# Nanobody variants against a BrnT family toxin

The binder covers a strand-rich face of a BrnT family toxin from Acidobacteriota, along with the neighboring loops and the edge of a helix. This surface mixes aromatic and aliphatic side chains with acidic ones. The binder is a 124-residue nanobody, numbered sequentially along its chain, as is the target.

Target: MKFTWDENKARKVKDEHKVEFDKIFDIFEDDFSLDIIDEKHSTPNETRFIIVGLTAEYGLIHLVYTMPSDEEIHFITARKAGKFYVEQYEENIRRT

Starting nanobody: QVQLQESGGGLVQAGESLRLSCAASGGTVIILSMGWFRQAPGKEREFVASINLLGKTSYAMDFVKGRFTISRDNSKNTLYLQMNSLKPEDTAVYYCAAAGSWRVPRRESEYNYWGQGTQVTVSS

Predicted starting complex, target first:
């Protein structure tokens, strides 16, 4: 699995959201993650995904990504999860 | 449309091994987790094992984990189940399933796509 991103976007996300893309790879190992298709921002040629999951560095993160192939995850943006997603994440833990 | 095709089933004697395969094909939907389920005659379908794109696994019951190994080849979009030391009680139709979750789901309701199944029969 290869993780990629646009370096200008990564710098903007670090400055604005205080999240470094290279410190959140463990989000994909969270047993209680929320996995959502971002239908509003998806196109026929590019599906956008959302994962809400725990990271060691930042706690609960909301990450937007695409998958150009099944061997590549391309990060679009990330931020600390807002209240709505924190509540949904906690509910998901109770169901599991 | 995602399509799943199982193969590798058949008739074997107790103590022998089989490897099941499941080829995934079709649309633009990303398969993040894949799993194996089985259904013996007169029983409900039960979870066997699952794996995600990063190689994280989940296994039903400890005795299955000791004899069965799930794996996947991401470059071929193919799921495998290596079944060793087969017993007559392993006789079932084995189903491949796929989900859009990085979690490695154990419940069949969490799987969105299903194959038609392959018969495994283990004789004494």
């Amino acid at each position: 699995m290869k993780f990629t991103w646009d370096e200008n976007k990564a710098r903007k996300v670090k400055d604005e959201h205080k999240v470094e893309f290279d410190k959140i790879f463990d989000i994909f190992e969270d047993d209680f993650s929320l996995d959502i298709i971002d239908e509003k921002h998806s196109t026929p040629n590019e599906t956008r995904f959302i994962i809400v999951g725990l990271t060691a560095e930042y706690g609960l993160i909301h990450l937007v990504y695409t998958m150009p192939s099944d061997e590549e995850i391309h990060f679009i943006t990330a931020r600390k999860a807002g209240k709505f997603y924190v509540e949904q994440y906690e509910e998901n833990i109770r169901r599991t | 449309q995602v399509q799943l095709q199982e193969s590798g089933g058949g008739l074997v004697q107790a103590g022998e091994s089989l490897r099941l395969s499941c080829a995934a094909s079709g649309g633009t939907v990303i398969i993040l987790s894949m799993g194996w389920f089985r259904q013996a005659p007169g029983k409900e379908r039960e979870f066997v094992a699952s794996i995600n794109l990063l190689g994280k696994t989940s296994y039903a019951m400890d005795f299955v984990k000791g004899r069965f190994t799930i794996s996947r080849d991401n470059s071929k979009n193919t799921l495998y189940l290596q079944m060793n030391s087969l017993k007559p009680e392993d006789t079932a139709v084995y189903y491949c399933a796929a989900a859009g979750s990085w979690r490695v789901p154990r419940r069949e309701s969490e799987y969105n796509y299903w194959g038609q199944g392959t018969q495994v029969t283990v004789s004494s």

All structures and effects here come from prediction, with nothing measured in the lab.

The starting model uses all three binding loops, or CDRs. In CDR1, Ile30 rests on the target's Phe49 and Leu32 on its Met67. CDR2 contributes Leu53, Leu54 and Lys56, and CDR3 contributes Ser101, Trp102 and Arg103. Each variant is built on the incumbent, the best design so far, and compared with it. Substitutions always refer to the binder.

## 1. N52V and W102I

I read N52V with W102I as a predicted loss for binding. Asn52 in CDR2 has no stable contact, but Trp102 lies against the target's Phe28, Ile51, Met67 and Ile73. It also hydrogen-bonds to Tyr65 and, through its backbone, to Asp35. The variant cannot be placed reliably. Isoleucine has neither the indole's breadth nor its NH donor, which makes W102I the likelier cause. The starting design stays.

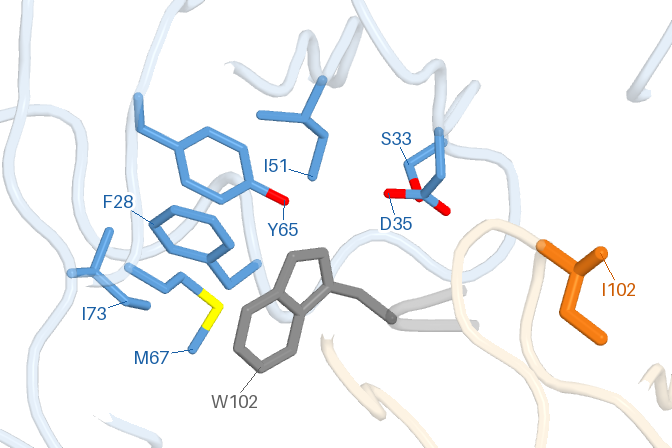
W102I overlaid on the earlier pose near target Phe28, Ile51, Tyr65 and Met67, with the old side chain gray, the new one orange and target residues blue. Each close-up shows one of several predicted models, with close polar atoms joined by dashes; the text counts only contacts that most of the models share.

## 2. L53F and G100A

Introducing L53F and G100A lowers the predicted affinity. In the incumbent, Leu53 leans on the target's Met67, while Gly100 in CDR3 only grazes Asp35. No dependable pose emerges for the variant. A rigid ring may fit poorly beside Met67, or alanine may restrict the loop, and the pair leaves both possibilities open. Neither is kept.

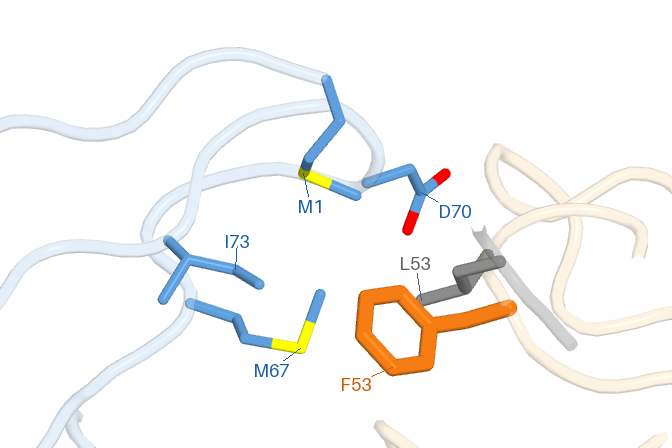
L53F beside target Met1, Met67, Asp70 and Ile73.

## 3. I30V and L53E

When I30V and L53E enter the incumbent, modelled binding weakens. The binding mode becomes uncertain, so the new contacts are unknown. Valine offers one carbon fewer to the target's Phe49. Glutamate replaces a hydrophobic partner for Met67 with a negative charge near the target's Asp70, where repulsion is plausible. Both are dropped.

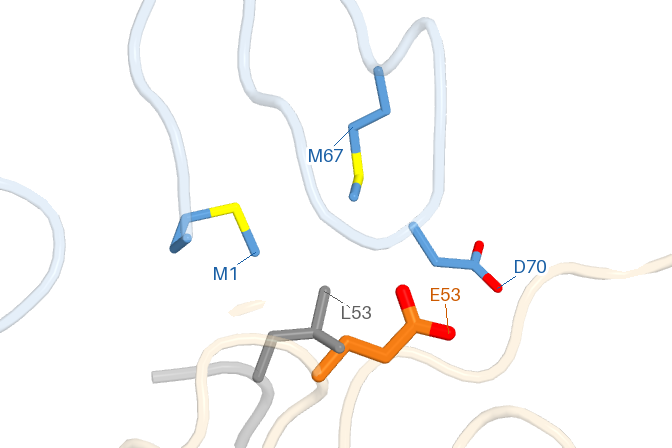
L53E beside target Met1, Met67 and Asp70.

## 4. L54W and R107E

L54W and R107E together make the binder bind worse in the model. Leu54 sits against the target's Met1 and Phe28, whereas Arg107 in CDR3 merely brushes Arg95. The variant finds no convincing placement. Tryptophan may be too bulky for the leucine's spot, though reversing a charge against an acidic face could also cost something. The incumbent stands.

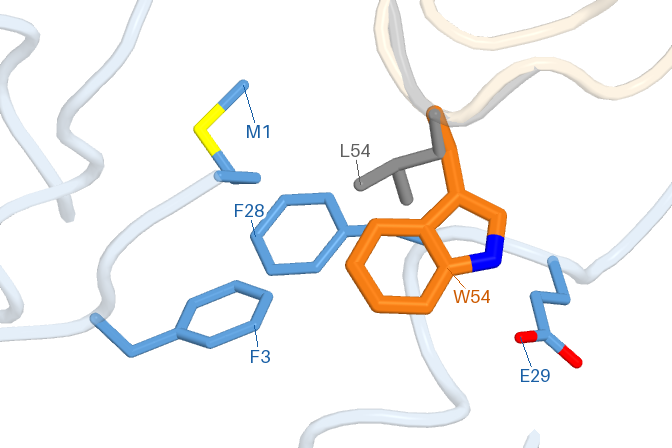
L54W overlaid on the earlier pose near target Met1, Phe3, Phe28 and Glu29.

## 5. I30T and N52D

The pair I30T and N52D weakens predicted binding. Threonine puts a smaller, polar group where Ile30 meets the target's Phe49, and aspartate adds negative charge at a position with no lasting contact. Either could be unfavorable, and without a trustworthy pose I cannot separate them. Neither carries forward.

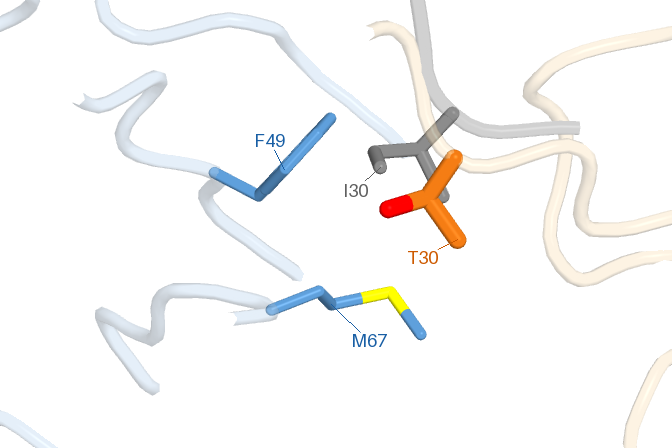
I30T overlaid on the earlier pose near target Phe49 and Met67.

## 6. V29I and G100R

As I see it, V29I with G100R is a predicted gain for binding. Val29 in CDR1 has no consistent partner, while the longer Ile29 reaches the target's Met67. Where Gly100 only skims Asp35, Arg100 lies against the target's Ile37. Arginine's long carbon stem can serve as packing surface, and its charge may suit the acidic surroundings. This variant becomes the incumbent, with both substitutions.

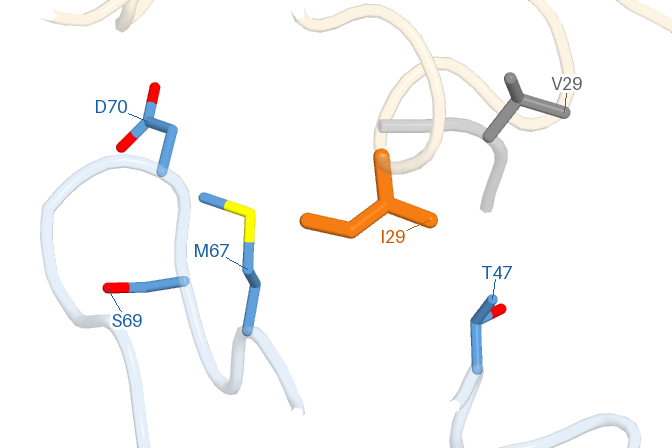
V29I beside target Thr47, Met67, Ser69 and Asp70.

## 7. R107T

Introducing R107T leaves the predicted affinity about where it is. In the new incumbent, Arg107 hydrogen-bonds to the backbone of the target's Arg95, and Thr107 makes no regular contact. That bond, near the target's C terminus, therefore appears dispensable. With nothing gained, Arg107 stays.

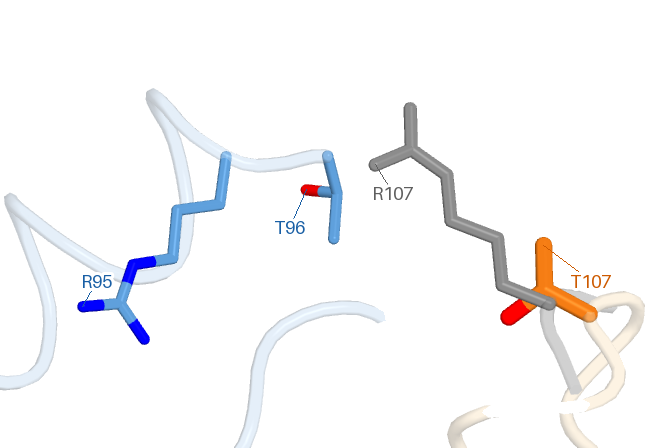
R107T beside target Arg95 and Thr96.

## 8. K56G and R107Y

With K56G and R107Y in the incumbent, computed binding is greatly weakened. Lys56 forms a salt bridge with the target's Asp31 and a hydrogen bond to the Glu29 backbone, and glycine can supply neither. The model no longer settles on a pose. Since Arg107 proves replaceable in variant 7, I suspect the missing lysine, although tyrosine could bring its own problems. Both are discarded.

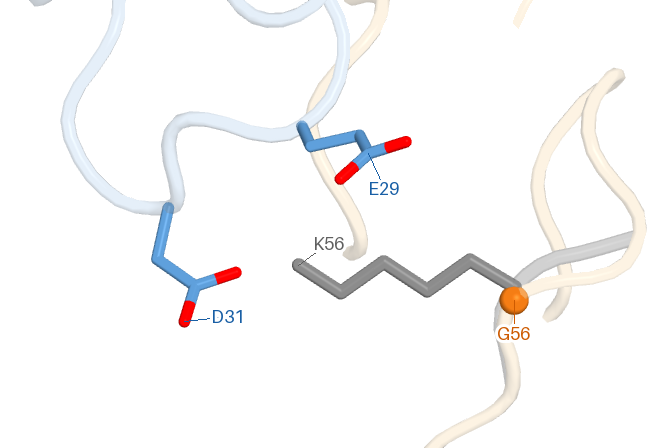
K56G overlaid on the earlier pose near target Glu29 and Asp31.

## 9. I29V

I29V makes the binder bind no differently, by prediction. The restored valine gives up the packing on the target's Met67 and only just reaches Ile37. This variant amounts to the starting design plus G100R, which suggests that Arg100 supplies most of the gain in variant 6. The incumbent keeps Ile29.

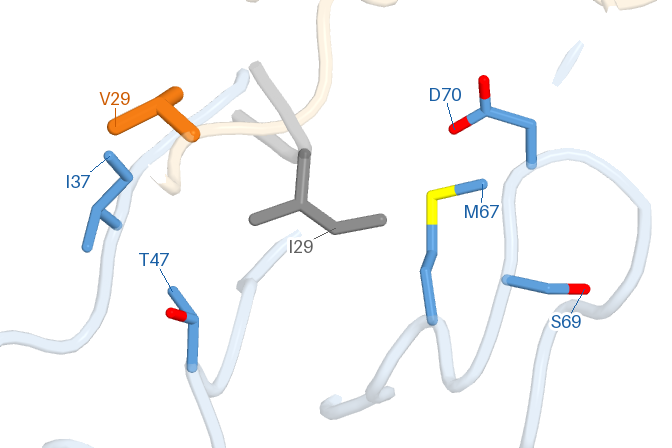
I29V beside target Ile37, Thr47, Met67, Ser69 and Asp70.

## 10. I29L and R103W

Combining I29L and R103W sharply weakens predicted binding. Ile29 touches the target's Met67, while Arg103 runs along the loop formed by Asp31, Phe32 and Ser33. The variant has no well-defined pose. Position 29 has just tolerated a modest change, so the likelier cause is trading a flexible cation for a broad, neutral ring beside an acidic loop. Neither is retained.

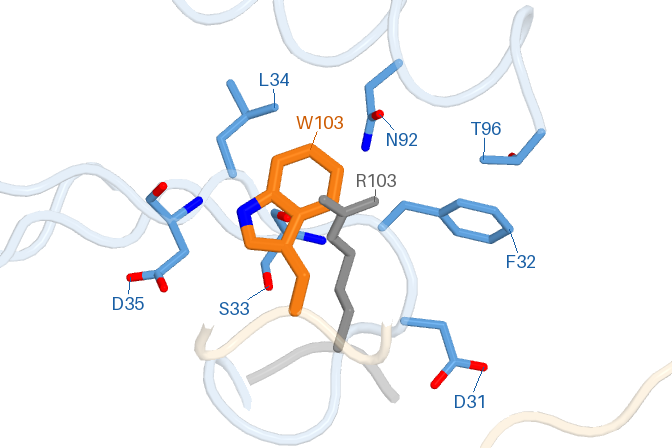
R103W beside target Asp31, Phe32, Ser33 and Asp35.

## 11. S101R and E110D

I count S101R with E110D as a predicted loss for binding. Ser101 both touches and hydrogen-bonds to the target's Asp35. Arg101 still touches it but loses the hydrogen bond, and no salt bridge appears despite the opposite charges. Position 110 in CDR3 has no stable contact before or after. I infer that the short hydroxyl meets Asp35 at a better distance. The incumbent is unchanged.

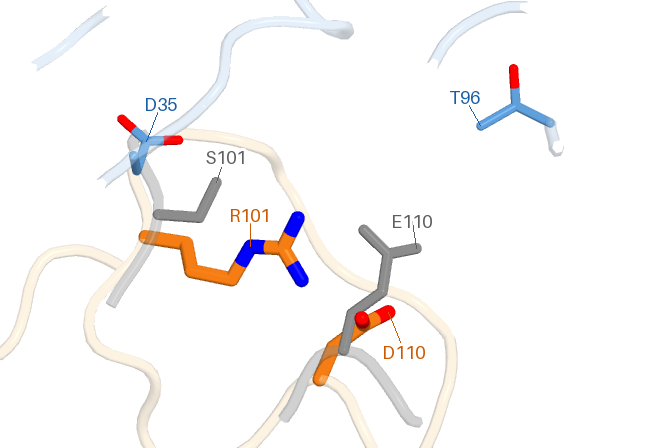
S101R and E110D with target Asp35 and Thr96.

## 12. L54F and S101P

Introducing L54F and S101P lowers the predicted affinity steeply. The complex is too uncertain to read new contacts from. Phenylalanine enlarges the side chain facing the target's Met1 and Phe28. Proline removes the hydroxyl available to Asp35 and constrains the backbone right next to Trp102. Either could be damaging, and both are dropped.

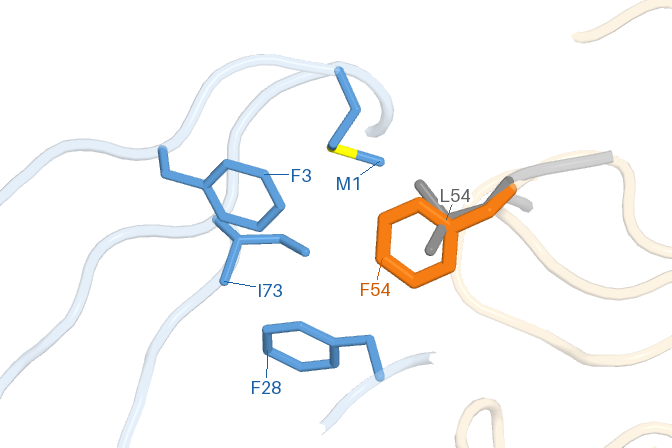
L54F overlaid on the earlier pose near target Met1, Phe3, Phe28 and Ile73.

## 13. L53Y and L54V

When L53Y and L54V are added to the incumbent, modelled binding is much weakened. Leu53 now makes only glancing contact with the target's Met1 and Met67, while Leu54 still rests on Met1 and Phe28. No reliable pose results. Valine may fall short of those partners, or tyrosine may crowd this part of CDR2. Both leucines stay.

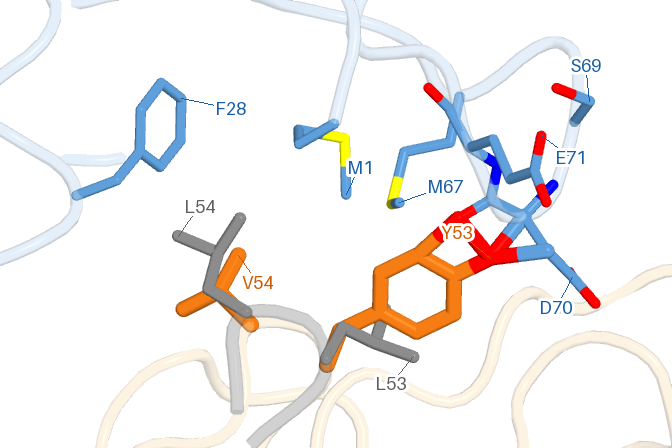
L53Y and L54V beside target Met1, Phe28, Met67 and Asp70.

## 14. R100K and E110D

R100K with E110D leaves the binder binding much as before in the model. Lys100 brushes the target's Asp35 and Ile37, where Arg100 packs more fully on Ile37. Asp110 gains a marginal contact with Arg95. Another long cation evidently serves at position 100, and the tolerance of E110D here points toward S101R as the problem in variant 11. Neither substitution is adopted.

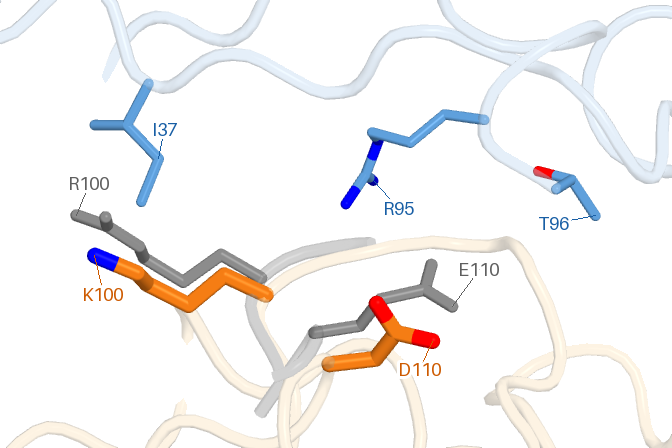
R100K and E110D with target Ile37, Arg95 and Thr96.

## 15. I30S and R103Q

The pair I30S and R103Q weakens predicted binding severely. Ile30 now covers the target's Ile37 as well as Phe49, and serine offers little to either. Glutamine keeps some of Arg103's length along the Asp31–Ser33 loop but loses its charge. The variant cannot be placed with any assurance, so the blame remains shared. The incumbent holds.

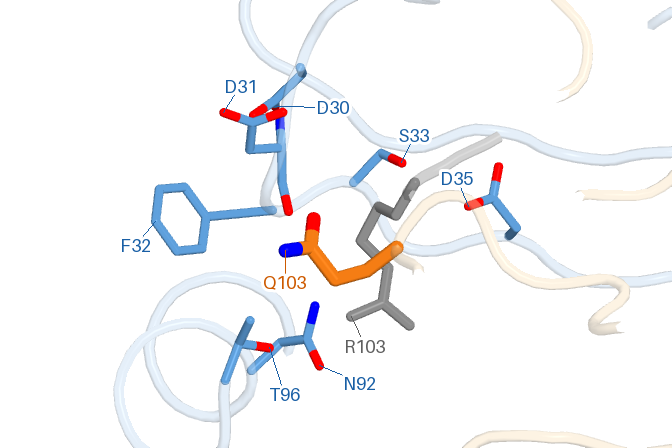
R103Q overlaid on the earlier pose near target Asp31, Phe32, Ser33 and Asp35.

## 16. P105G and S109E

My reading is that P105G with S109E is a predicted gain for binding. Neither CDR3 position holds a contact with the target, before or after, but the binder's Arg103 acquires a salt bridge with Asp35. Replacing proline with glycine may let the loop adjust, though local contacts do not explain the result and neither substitution is tested alone. Both join the incumbent.

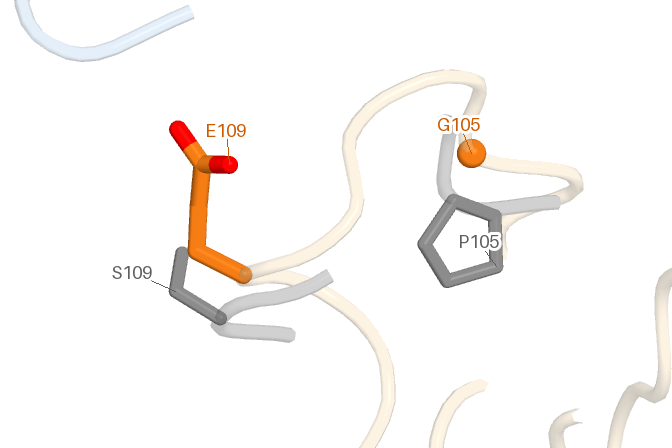
P105G and S109E, with no target residue close enough to be drawn.

## 17. L53K

Introducing L53K raises the predicted affinity. Leu53 rests on the target's Met67 in the incumbent, whereas Lys53 forms a salt bridge with Asp70. The binder's Ile29 also settles against Met67, Ser69 and Asp70. As a lone substitution, L53K gets the credit. A flexible cation seems to suit this acidic loop, consistent with the setbacks when glutamate or aromatic rings sit here, although those came paired with other changes. Lys53 carries forward.

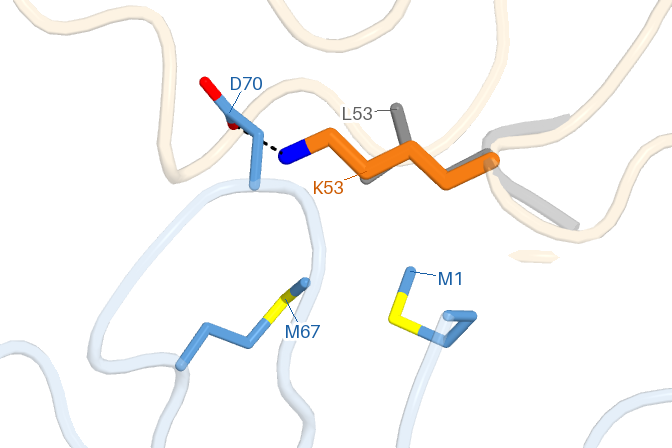
L53K beside target Met1, Met67 and Asp70.

## 18. I30K and R103P

With I30K and R103P in the incumbent, computed binding is strongly weakened. The binder shifts on the target. Lys30 leaves Ile37 and Phe49 and only skirts the Met67–Asp70 stretch. Pro103 meets Leu34 and Asn92, giving up Arg103's packing on Asp31 and Phe32 and its hydrogen bond to the Ser33 backbone.

The binder's Ile29 loses its contacts, Ile31 moves onto Phe49, and Lys53 now touches Phe49 and pairs with Asp35. These new contacts apparently do not replace the original arrangement, and the variant is set aside.

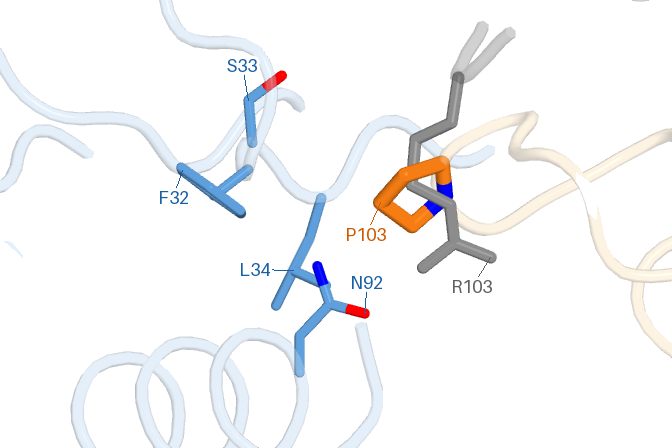
R103P near target Phe32, Ser33, Leu34 and Asn92, with the old binder overlaid on the new pose.

## 19. T28N

T28N makes the binder bind far worse in the model. Thr28 in CDR1 has only a faint contact with the target's Asp70, yet the variant yields no credible pose. The contacts do not explain so large an effect. Threonine's branched side chain may help shape the loop that presents Ile29 and Ile30. Thr28 stays.

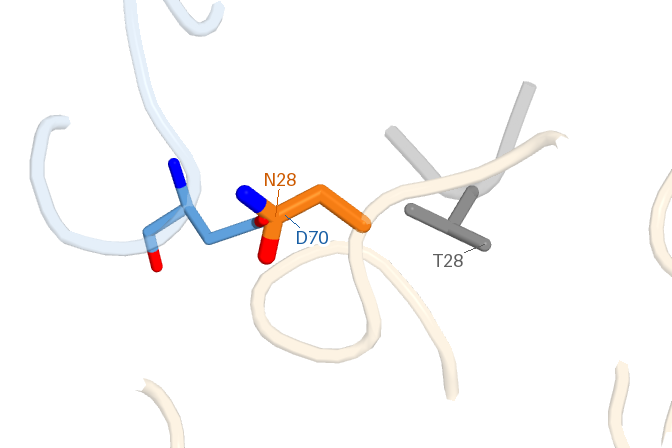
T28N overlaid on the earlier pose near target Asp70.

## The final design and what the target favors

The best design is variant 17, which carries V29I, L53K, G100R, P105G and S109E. It is predicted to bind far better than the start, with a confidently modelled interface.

Final nanobody: QVQLQESGGGLVQAGESLRLSCAASGGTIIILSMGWFRQAPGKEREFVASINKLGKTSYAMDFVKGRFTISRDNSKNTLYLQMNSLKPEDTAVYYCAAARSWRVGRREEEYNYWGQGTQVTVSS

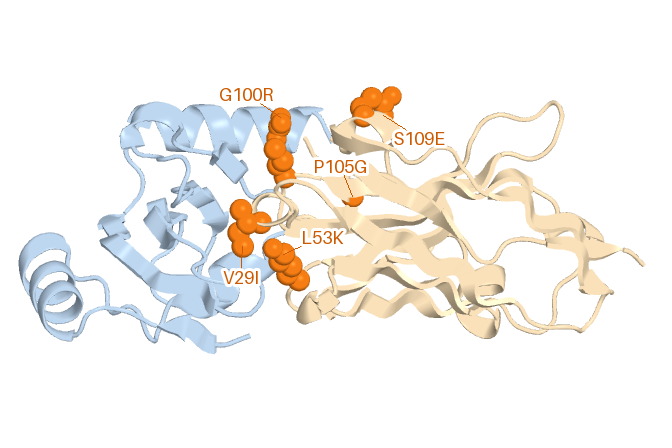
The whole final complex, with the target pale blue, the binder pale orange and side chains that differ from the start as orange spheres.

The predictions favor a hydrophobic center anchored by the binder's Trp102, which spans the target's Phe28, Ile51, Met67 and Ile73 and hydrogen-bonds to Tyr65 and Asp35. Beside it, a small hydroxyl at position 101 suits Asp35. Medium aliphatic side chains complete the packing: Ile30 on Ile37 and Phe49, Leu32 on Phe49, and Leu54 on Met1 and Phe28. Ile29 lines the Met67–Asp70 loop, though valine does about as well when tried.

Around that center, the models favor long, positive side chains on the binder. Lys53 pairs with the target's Asp70, which also hydrogen-bonds to framework Asn77. Lys56 engages Asp31 and the Glu29 backbone, and Arg103 follows Asp31 and Phe32 to the Ser33 backbone. Arg100 covers Ile37, with lysine an acceptable substitute. Gly105 and Glu109 appear to help indirectly as a pair, while the Arg107 contact seems optional.

The predictions argue against smaller or polar residues at 30, aromatic or acidic ones at 53, resizing Leu54, displacing Ser101 or Trp102, and removing the charge at 56 or 103. Most of these warnings rest on paired substitutions and are correspondingly tentative. The warning against asparagine at 28 rests on a single change, and shows that a residue with almost no contact can still matter to predicted binding.